Researcher: The target is a bacterial two-component system response regulator: MDIKRSLLIIDDEPSITKILEHFLKKDFNVIIKSDGSEGMLWLEEGNHADLIIADLHMPNLSGKEFLKVTKASNLYSEIPIIILSGSDESSERIQCLNLGADDFMVKPFNPMEVHAKINAILRRAKRYS

The starting nanobody, numbered sequentially along its chain, is: EVQLLESGGGEVQPGGSLRLSCAASGFTVSDSIMSWYRQAPGKQREWVSTITIMGVIAYAESVKGRFTISRDNAKNTLYLQMSSLRAEDTAVYYCAKIPSDSGRRRRRGDPKVYWGQGTLVTVKP

Predicted starting complex, target first:
Amino acid sequence: MDIKRSLLIIDDEPSITKILEHFLKKDFNVIIKSDGSEGMLWLEEGNHADLIIADLHMPNLSGKEFLKVTKASNLYSEIPIIILSGSDESSERIQCLNLGADDFMVKPFNPMEVHAKINAILRRAKRYS
Amino acid sequence: EVQLLESGGGEVQPGGSLRLSCAASGFTVSDSIMSWYRQAPGKQREWVSTITIMGVIAYAESVKGRFTISRDNAKNTLYLQMSSLRAEDTAVYYCAKIPSDSGRRRRRGDPKVYWGQGTLVTVKP
Repeated sequence: MDIKRSLLIIDDEPSITKILEHFLKKDFNVIIKSDGSEGMLWLEEGNHADLIIADLHMPNLSGKEFLKVTKASNLYSEIPIIILSGSDESSERIQCLNLGADDFMVKPFNPMEVHAKINAILRRAKRYS
Repeated sequence: EVQLLESGGGEVQPGGSLRLSCAASGFTVSDSIMSWYRQAPGKQREWVSTITIMGVIAYAESVKGRFTISRDNAKNTLYLQMSSLRAEDTAVYYCAKIPSDSGRRRRRGDPKVYWGQGTLVTVKP
């Protein structure tokens, strides 16, 4: 019996989301949304995510804005969030972690590394940052 | 048809207050994720605040503690109460409706975001 965890992936680049979905769908239920507002709407409809992967730069509710909104809510604040970025700027990483992101990854990425980070985060009891 | 009409902008002294309104038609404000954005001359559009369907509220750090987002279902209107205004708050402010799928299938081809025409806020030096 296989109870799959649900992953919400928010990124407007189809090449990124197709790779992640293809690699992760064997072990996870993968939900793809193209911007932070669609991701937020999906959560507001009562849907469950065990972990969120969100692009830092998105047109409608960016990764930082999405972090602020989710972490301001008792409903969503415990959902772990990994931020993806096309930039390796130390200040951006620090800001995202301080806003409550559980991890920060730079594009391009190795899908196996993403999978390992997801598992590491889901094994931990705490989601605070 | 979804329409958003911002009003309440104007010229104000530093430290002053303004209340922006966004009158909505074609949908119910409380059934959508609603946001305020602003764009200063020569700058990219900047997120200001969001209120979600469930009532979760968040602000950009630059306005936190000075601006308050709210909505009034009876008037179907979104508000942004601005206080302690500064020169850097000068911008055109836009109301934004995030597409909603609250219990209904959203059609392909719907806009990703509905925008109002904007209202200009000028904070004098």

Modeller: Every structure and outcome here is a computational prediction, and no binding has been measured.

Researcher: What happens on mutating the binder's alanine 58 to tyrosine?

Modeller: The design is a far poorer predicted binder, so the starting sequence remains the reference. Ala58, in CDR2, rests against the target's helical Lys68 and Val69. With tyrosine, no reliable binding arrangement emerges, which suggests that the ring is too large for that space.

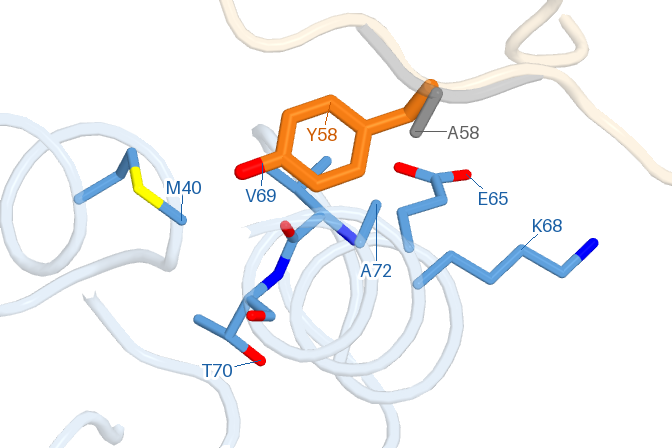
Alanine 58 to tyrosine, laid onto the reference pose near target Glu65, Lys68 and Val69, with the old side chain gray, the new one orange and target residues blue. Only one of the repeated predictions is pictured each time, with dashes for its possible hydrogen bonds; the description keeps to bonds found in a majority of the models.

Researcher: What about methionine 54 to histidine with valine 113 to threonine?

Modeller: The modelled interaction is about as strong as before, and the reference stays. In CDR2, Met54 touches target Glu44 and Leu75, and its backbone hydrogen-bonds to that glutamate. Histidine adds hydrogen bonding to Glu44 but loses Leu75. In CDR3, Thr113 hydrogen-bonds to target Asn60, which valine simply lay against, and binder Pro99 now meets Asn60 too. The polar gains may only offset the lost packing.

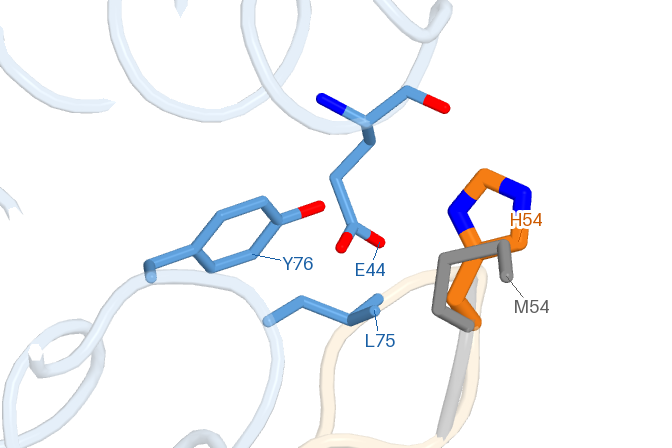
Methionine 54 to histidine, beside target Glu44, Leu75 and Tyr76.

Researcher: And methionine 54 to leucine with valine 56 to threonine?

Modeller: This is a better predicted binder and becomes the reference. Leu54 keeps the backbone hydrogen bond and packing with target Glu44, though not the contact with Leu75. Thr56, also in CDR2, stays against target Ala72 and Ser73 but leaves Val69. Its hydroxyl may suit that partly polar spot, but the contacts don't explain the gain, and neither mutation can be credited alone.

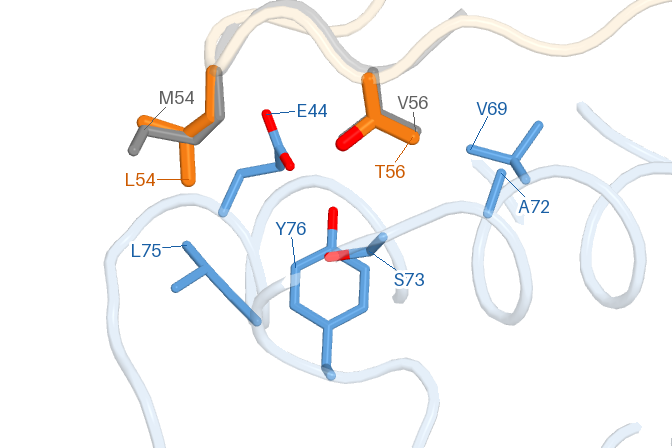
Valine 56 to threonine and methionine 54 to leucine, with target Glu44, Val69, Ala72, Ser73 and Leu75.

Researcher: How does leucine 54 to tyrosine fare alongside serine 100 to tryptophan?

Modeller: The modelled interaction gets much weaker. In the reference, Leu54 lies against target Glu44, and Ser100 of CDR3 against target Leu41. With both aromatic residues, the nanobody cannot be placed with confidence. Crowding is plausible at either site.

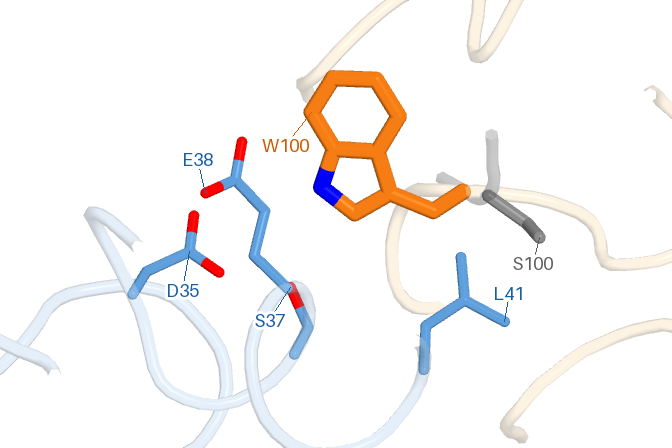
Serine 100 to tryptophan, near target Asp35, Ser37, Glu38 and Leu41.

Researcher: Suppose the mutations are isoleucine 53 to glutamine, arginine 106 to glutamine and lysine 112 to arginine?

Modeller: That gives a far poorer predicted binder. Gln53 in CDR2 preserves the backbone hydrogen bond to target Glu44. In CDR3, position 106 has no stable partner before or after, while 112 loses only a glancing contact with target Asp35 and Asn60. These small differences don't account for so large a drop.

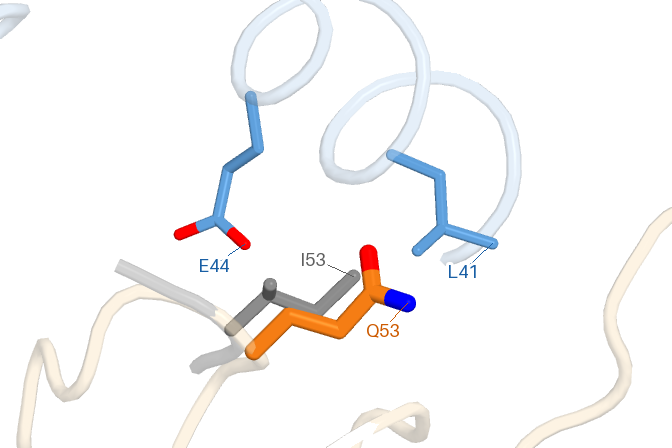
Isoleucine 53 to glutamine, beside target Leu41 and Glu44.

Researcher: What does leucine 54 to tyrosine do by itself?

Modeller: It makes the modelled interaction much weaker, so leucine stays. Tyr54 retains the backbone bond and packing with target Glu44 and even reaches Leu75, but binder Ala58 loses touch with target Lys68. Accommodating the ring may shift CDR2, so that a contact gained locally comes at a cost further along.

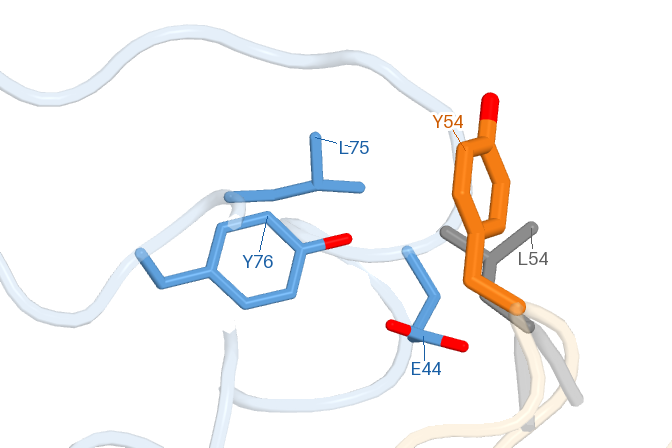
Leucine 54 to tyrosine, with target Glu44, Leu75 and Tyr76.

Researcher: What comes of leucine 54 to glycine, tyrosine 59 to glutamate and serine 100 to arginine?

Modeller: A much poorer predicted binder. Gly54 keeps the backbone bond to target Glu44 but has no side chain to lay against it, and binder Ile53 makes that contact instead. Glu59 in CDR2 preserves tyrosine's backbone bond to target Lys68. Arg100 exchanges contact with target Leu41 for a salt bridge to Glu45. Glycine may loosen the loop, though its effect can't be separated from the others.

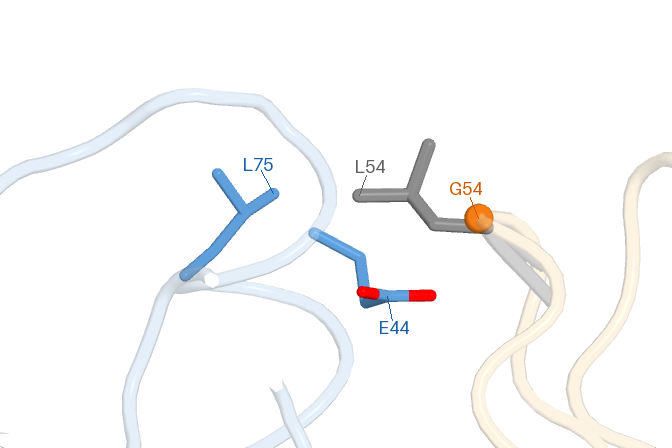
Leucine 54 to glycine, beside target Glu44 and Leu75.

Researcher: How about alanine 58 to valine with isoleucine 98 to leucine?

Modeller: Predicted binding is essentially unchanged, and neither mutation is kept. Val58 still meets target Lys68 and Val69, and Leu98 in CDR3 still meets target Ser37. Binder Ser102 picks up target Leu41, while binder Thr50 and Thr56 lose target Val69 and Ser73, respectively. Valine seems to fit in this pairing, perhaps by nudging its neighbours away.

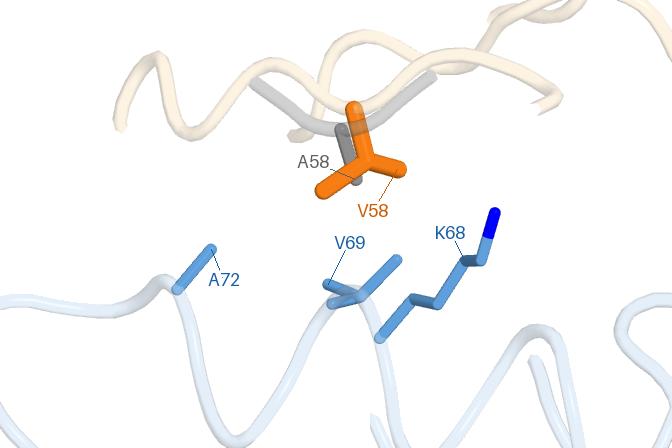
Alanine 58 to valine, facing target Lys68, Val69 and Ala72.

Researcher: And isoleucine 53 to valine with leucine 54 to tyrosine?

Modeller: The modelled interaction gets weaker. Val53 touches target Leu41 but loses the backbone bond to Glu44, while Tyr54 keeps its own and lies against target Glu44 and Glu45. Elsewhere, binder Ile33 moves from target Leu41 to Ser37, binder Thr56 leaves target Ala72 to hydrogen-bond with Glu44, and binder Ile98 gains target Asn60. As with tyrosine alone, binder Ala58 parts from target Lys68, again suggesting a shifted fit.

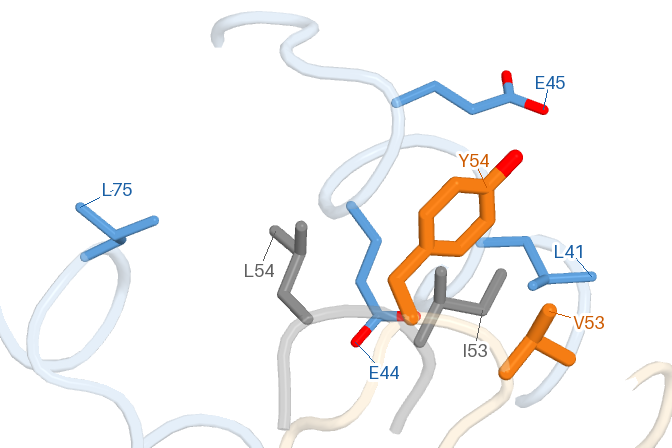
Leucine 54 to tyrosine and isoleucine 53 to valine, with target Leu41, Glu44, Glu45 and Leu75.

Researcher: What about isoleucine 33 to arginine, leucine 54 to proline and serine 100 to tyrosine?

Modeller: This design is a far poorer predicted binder, with no dependable placement on the target. Ile33 in CDR1 ordinarily covers target Met40 and Leu41, a hydrophobic patch unlikely to welcome a charge. Pro54 lacks the backbone NH that probably bonds to target Glu44, and Tyr100 adds bulk where serine touched Leu41. Any of these could contribute.

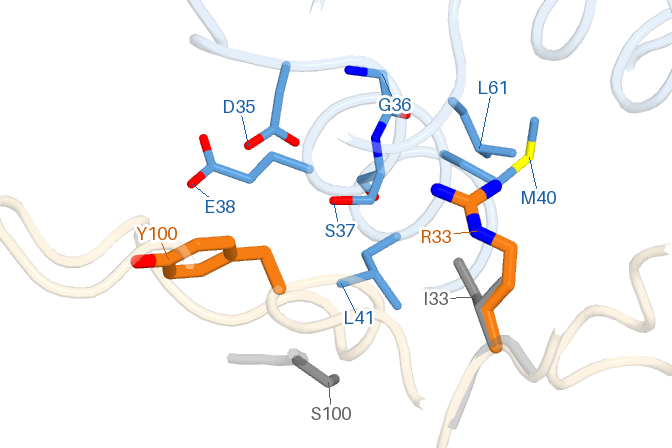
Isoleucine 33 to arginine and serine 100 to tyrosine, laid onto the reference pose near target Ser37, Glu38, Met40 and Leu41.

Researcher: What follows from isoleucine 53 to methionine, alanine 58 to isoleucine and serine 100 to threonine?

Modeller: The modelled interaction becomes far weaker. The original residues engage target Glu44, the Lys68 and Val69 pair, and Leu41, respectively, but the new complex is too uncertain to assign contacts. Excess bulk at 58 would agree with the tyrosine result there, although this design doesn't isolate it.

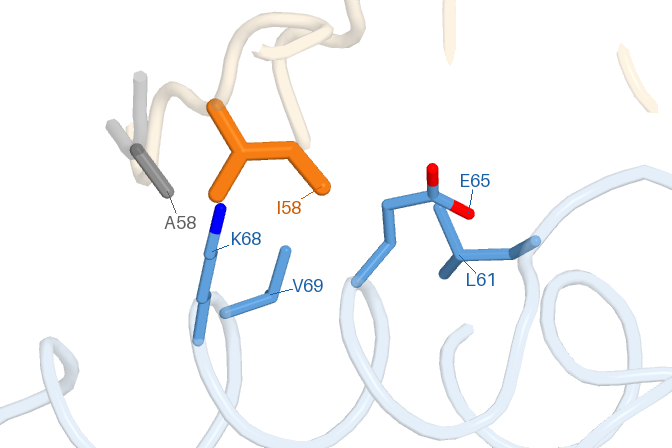
Alanine 58 to isoleucine, near target Leu61, Glu65, Lys68 and Val69.

Researcher: And alanine 58 to leucine with lysine 112 to leucine?

Modeller: It too is a much poorer predicted binder, and no trustworthy pose appears. Leu58 may overfill the space that alanine occupies beside target Lys68 and Val69. Leu112 also removes a positive charge that grazed target Asp35 and Asn60, so the cause may be shared.

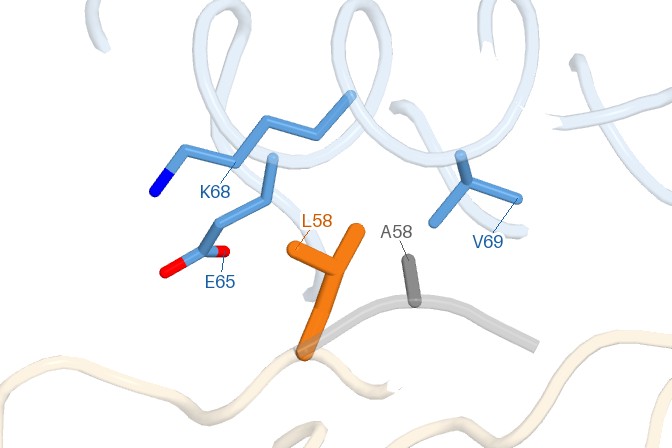
Alanine 58 to leucine, facing target Glu65, Lys68 and Val69.

Researcher: How do leucine 54 to lysine, proline 99 to serine and arginine 106 to lysine fare?

Modeller: The modelled interaction gets stronger, and all three enter the reference. Lys54 keeps the backbone bond and packing with target Glu44 and extends to Leu75. Its flexible chain offers hydrocarbon for packing and a positive tip near an acidic surface. In CDR3, Lys106 forms a salt bridge with target Glu38 where arginine had no lasting contact, while Ser99 gives up proline's faint touch on target Leu41. Charge complementarity may help, but the individual contributions are unresolved.

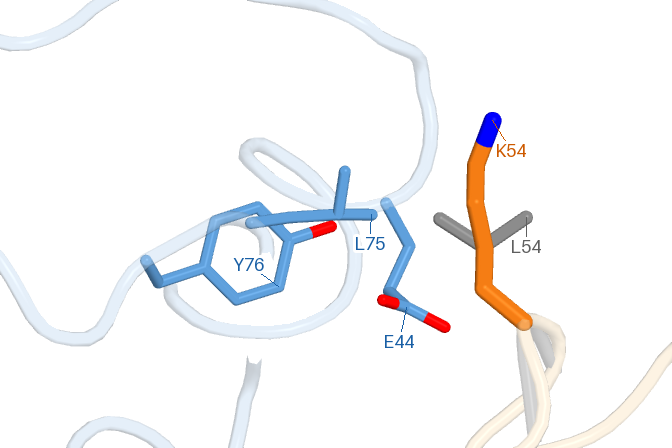
Leucine 54 to lysine, beside target Glu44, Leu75 and Tyr76.

Researcher: What does isoleucine 98 to leucine do on this background?

Modeller: It yields a better predicted binder, which becomes the reference. Leu98 keeps the contact with target Ser37 and adds Leu61, so moving the side chain's branch outward may improve hydrophobic packing. The gain comes even though target Lys68 loses its backbone bond with binder Tyr59 and its salt bridge with binder Glu61. In the earlier design with Val58, Leu98 didn't reach Leu61, so its benefit seems to depend on context.

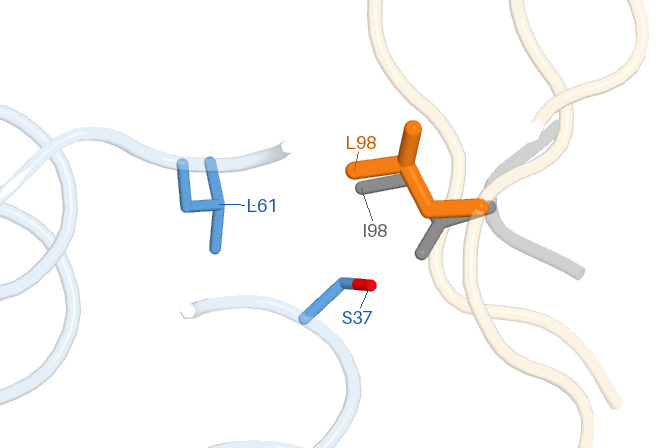
Isoleucine 98 to leucine, with target Ser37 and Leu61.

Researcher: What about isoleucine 33 to valine with isoleucine 53 to leucine?

Modeller: The modelled interaction weakens, and both are dropped. The shorter Val33 loses target Leu41 and only brushes Met40. Leu53 maintains the backbone bond and packing with target Glu44 and adds Leu41. Thinner coverage of the hydrophobic patch by CDR1 is a plausible cause, though the two mutations aren't separated.

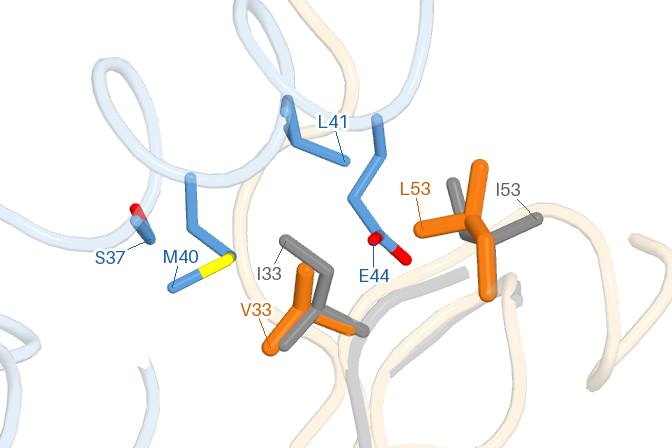
Isoleucine 53 to leucine and isoleucine 33 to valine, near target Ser37, Met40, Leu41 and Glu44.

Researcher: And lysine 54 to arginine?

Modeller: It is about as good a predicted binder as the reference, so lysine stays. Arg54 preserves the contacts with target Glu44 and Leu75 and adds a hydrogen bond to that glutamate's backbone. Binder Glu61 also regains its salt bridge to target Lys68. Either long, positive side chain appears to serve, and the extra bonds bring no clear benefit.

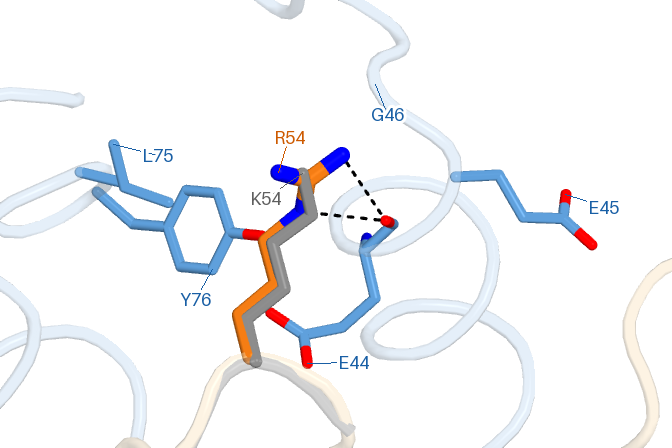
Lysine 54 to arginine, beside target Glu44, Glu45, Leu75 and Tyr76.

Researcher: Which design is best overall?

Modeller: The one carrying methionine 54 to lysine, valine 56 to threonine, isoleucine 98 to leucine, proline 99 to serine and arginine 106 to lysine. It has a confidently modelled interface and is a far better predicted binder than the start: EVQLLESGGGEVQPGGSLRLSCAASGFTVSDSIMSWYRQAPGKQREWVSTITIKGTIAYAESVKGRFTISRDNAKNTLYLQMSSLRAEDTAVYYCAKLSSDSGRRKRRGDPKVYWGQGTLVTVKP

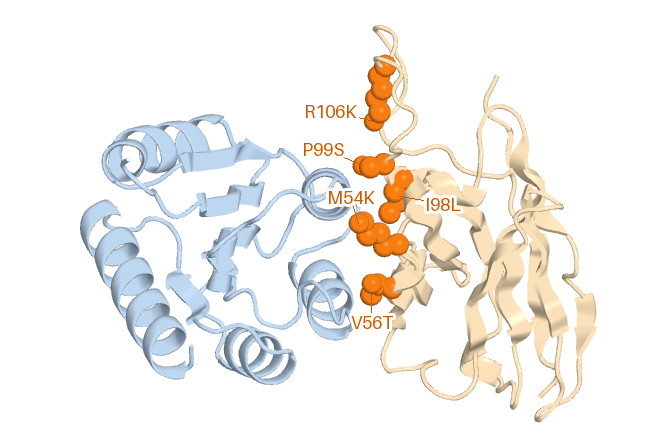
The whole final complex, with the target pale blue, the binder pale orange and side chains that differ from the start as orange spheres.

Researcher: So what does this target want from a binder?

Modeller: The predictions favor a CDR2 that holds target Glu44 through hydrogen bonds from Thr52 and the backbone at 53 and 54. Around that, binder Ile33 covers target Met40 and Leu41, and binder Leu98 reaches target Ser37 and Leu61. The binder's framework Trp47, with Thr50, Thr56 and Ala58, lines the target stretch from Glu65 to Ser73.

In the best design's CDR3, Ser99 hydrogen-bonds to target Ser37, Lys112 bonds to target Ser34 and Asp35, and Val113 rests on target Asn60. The salt bridge from binder Lys106 doesn't persist, so it looks less central.

The favored side chains are long, flexible and positive at 54, small and polar at 56, small at 58, and aliphatic with enough reach at 33 and 98. The predictions argue against tyrosine at 54 or 58. Less certainly, because the mutations come in combinations, they also disfavor leucine or isoleucine at 58, glycine or proline at 54, large residues at 100, and a shorter or charged residue at 33.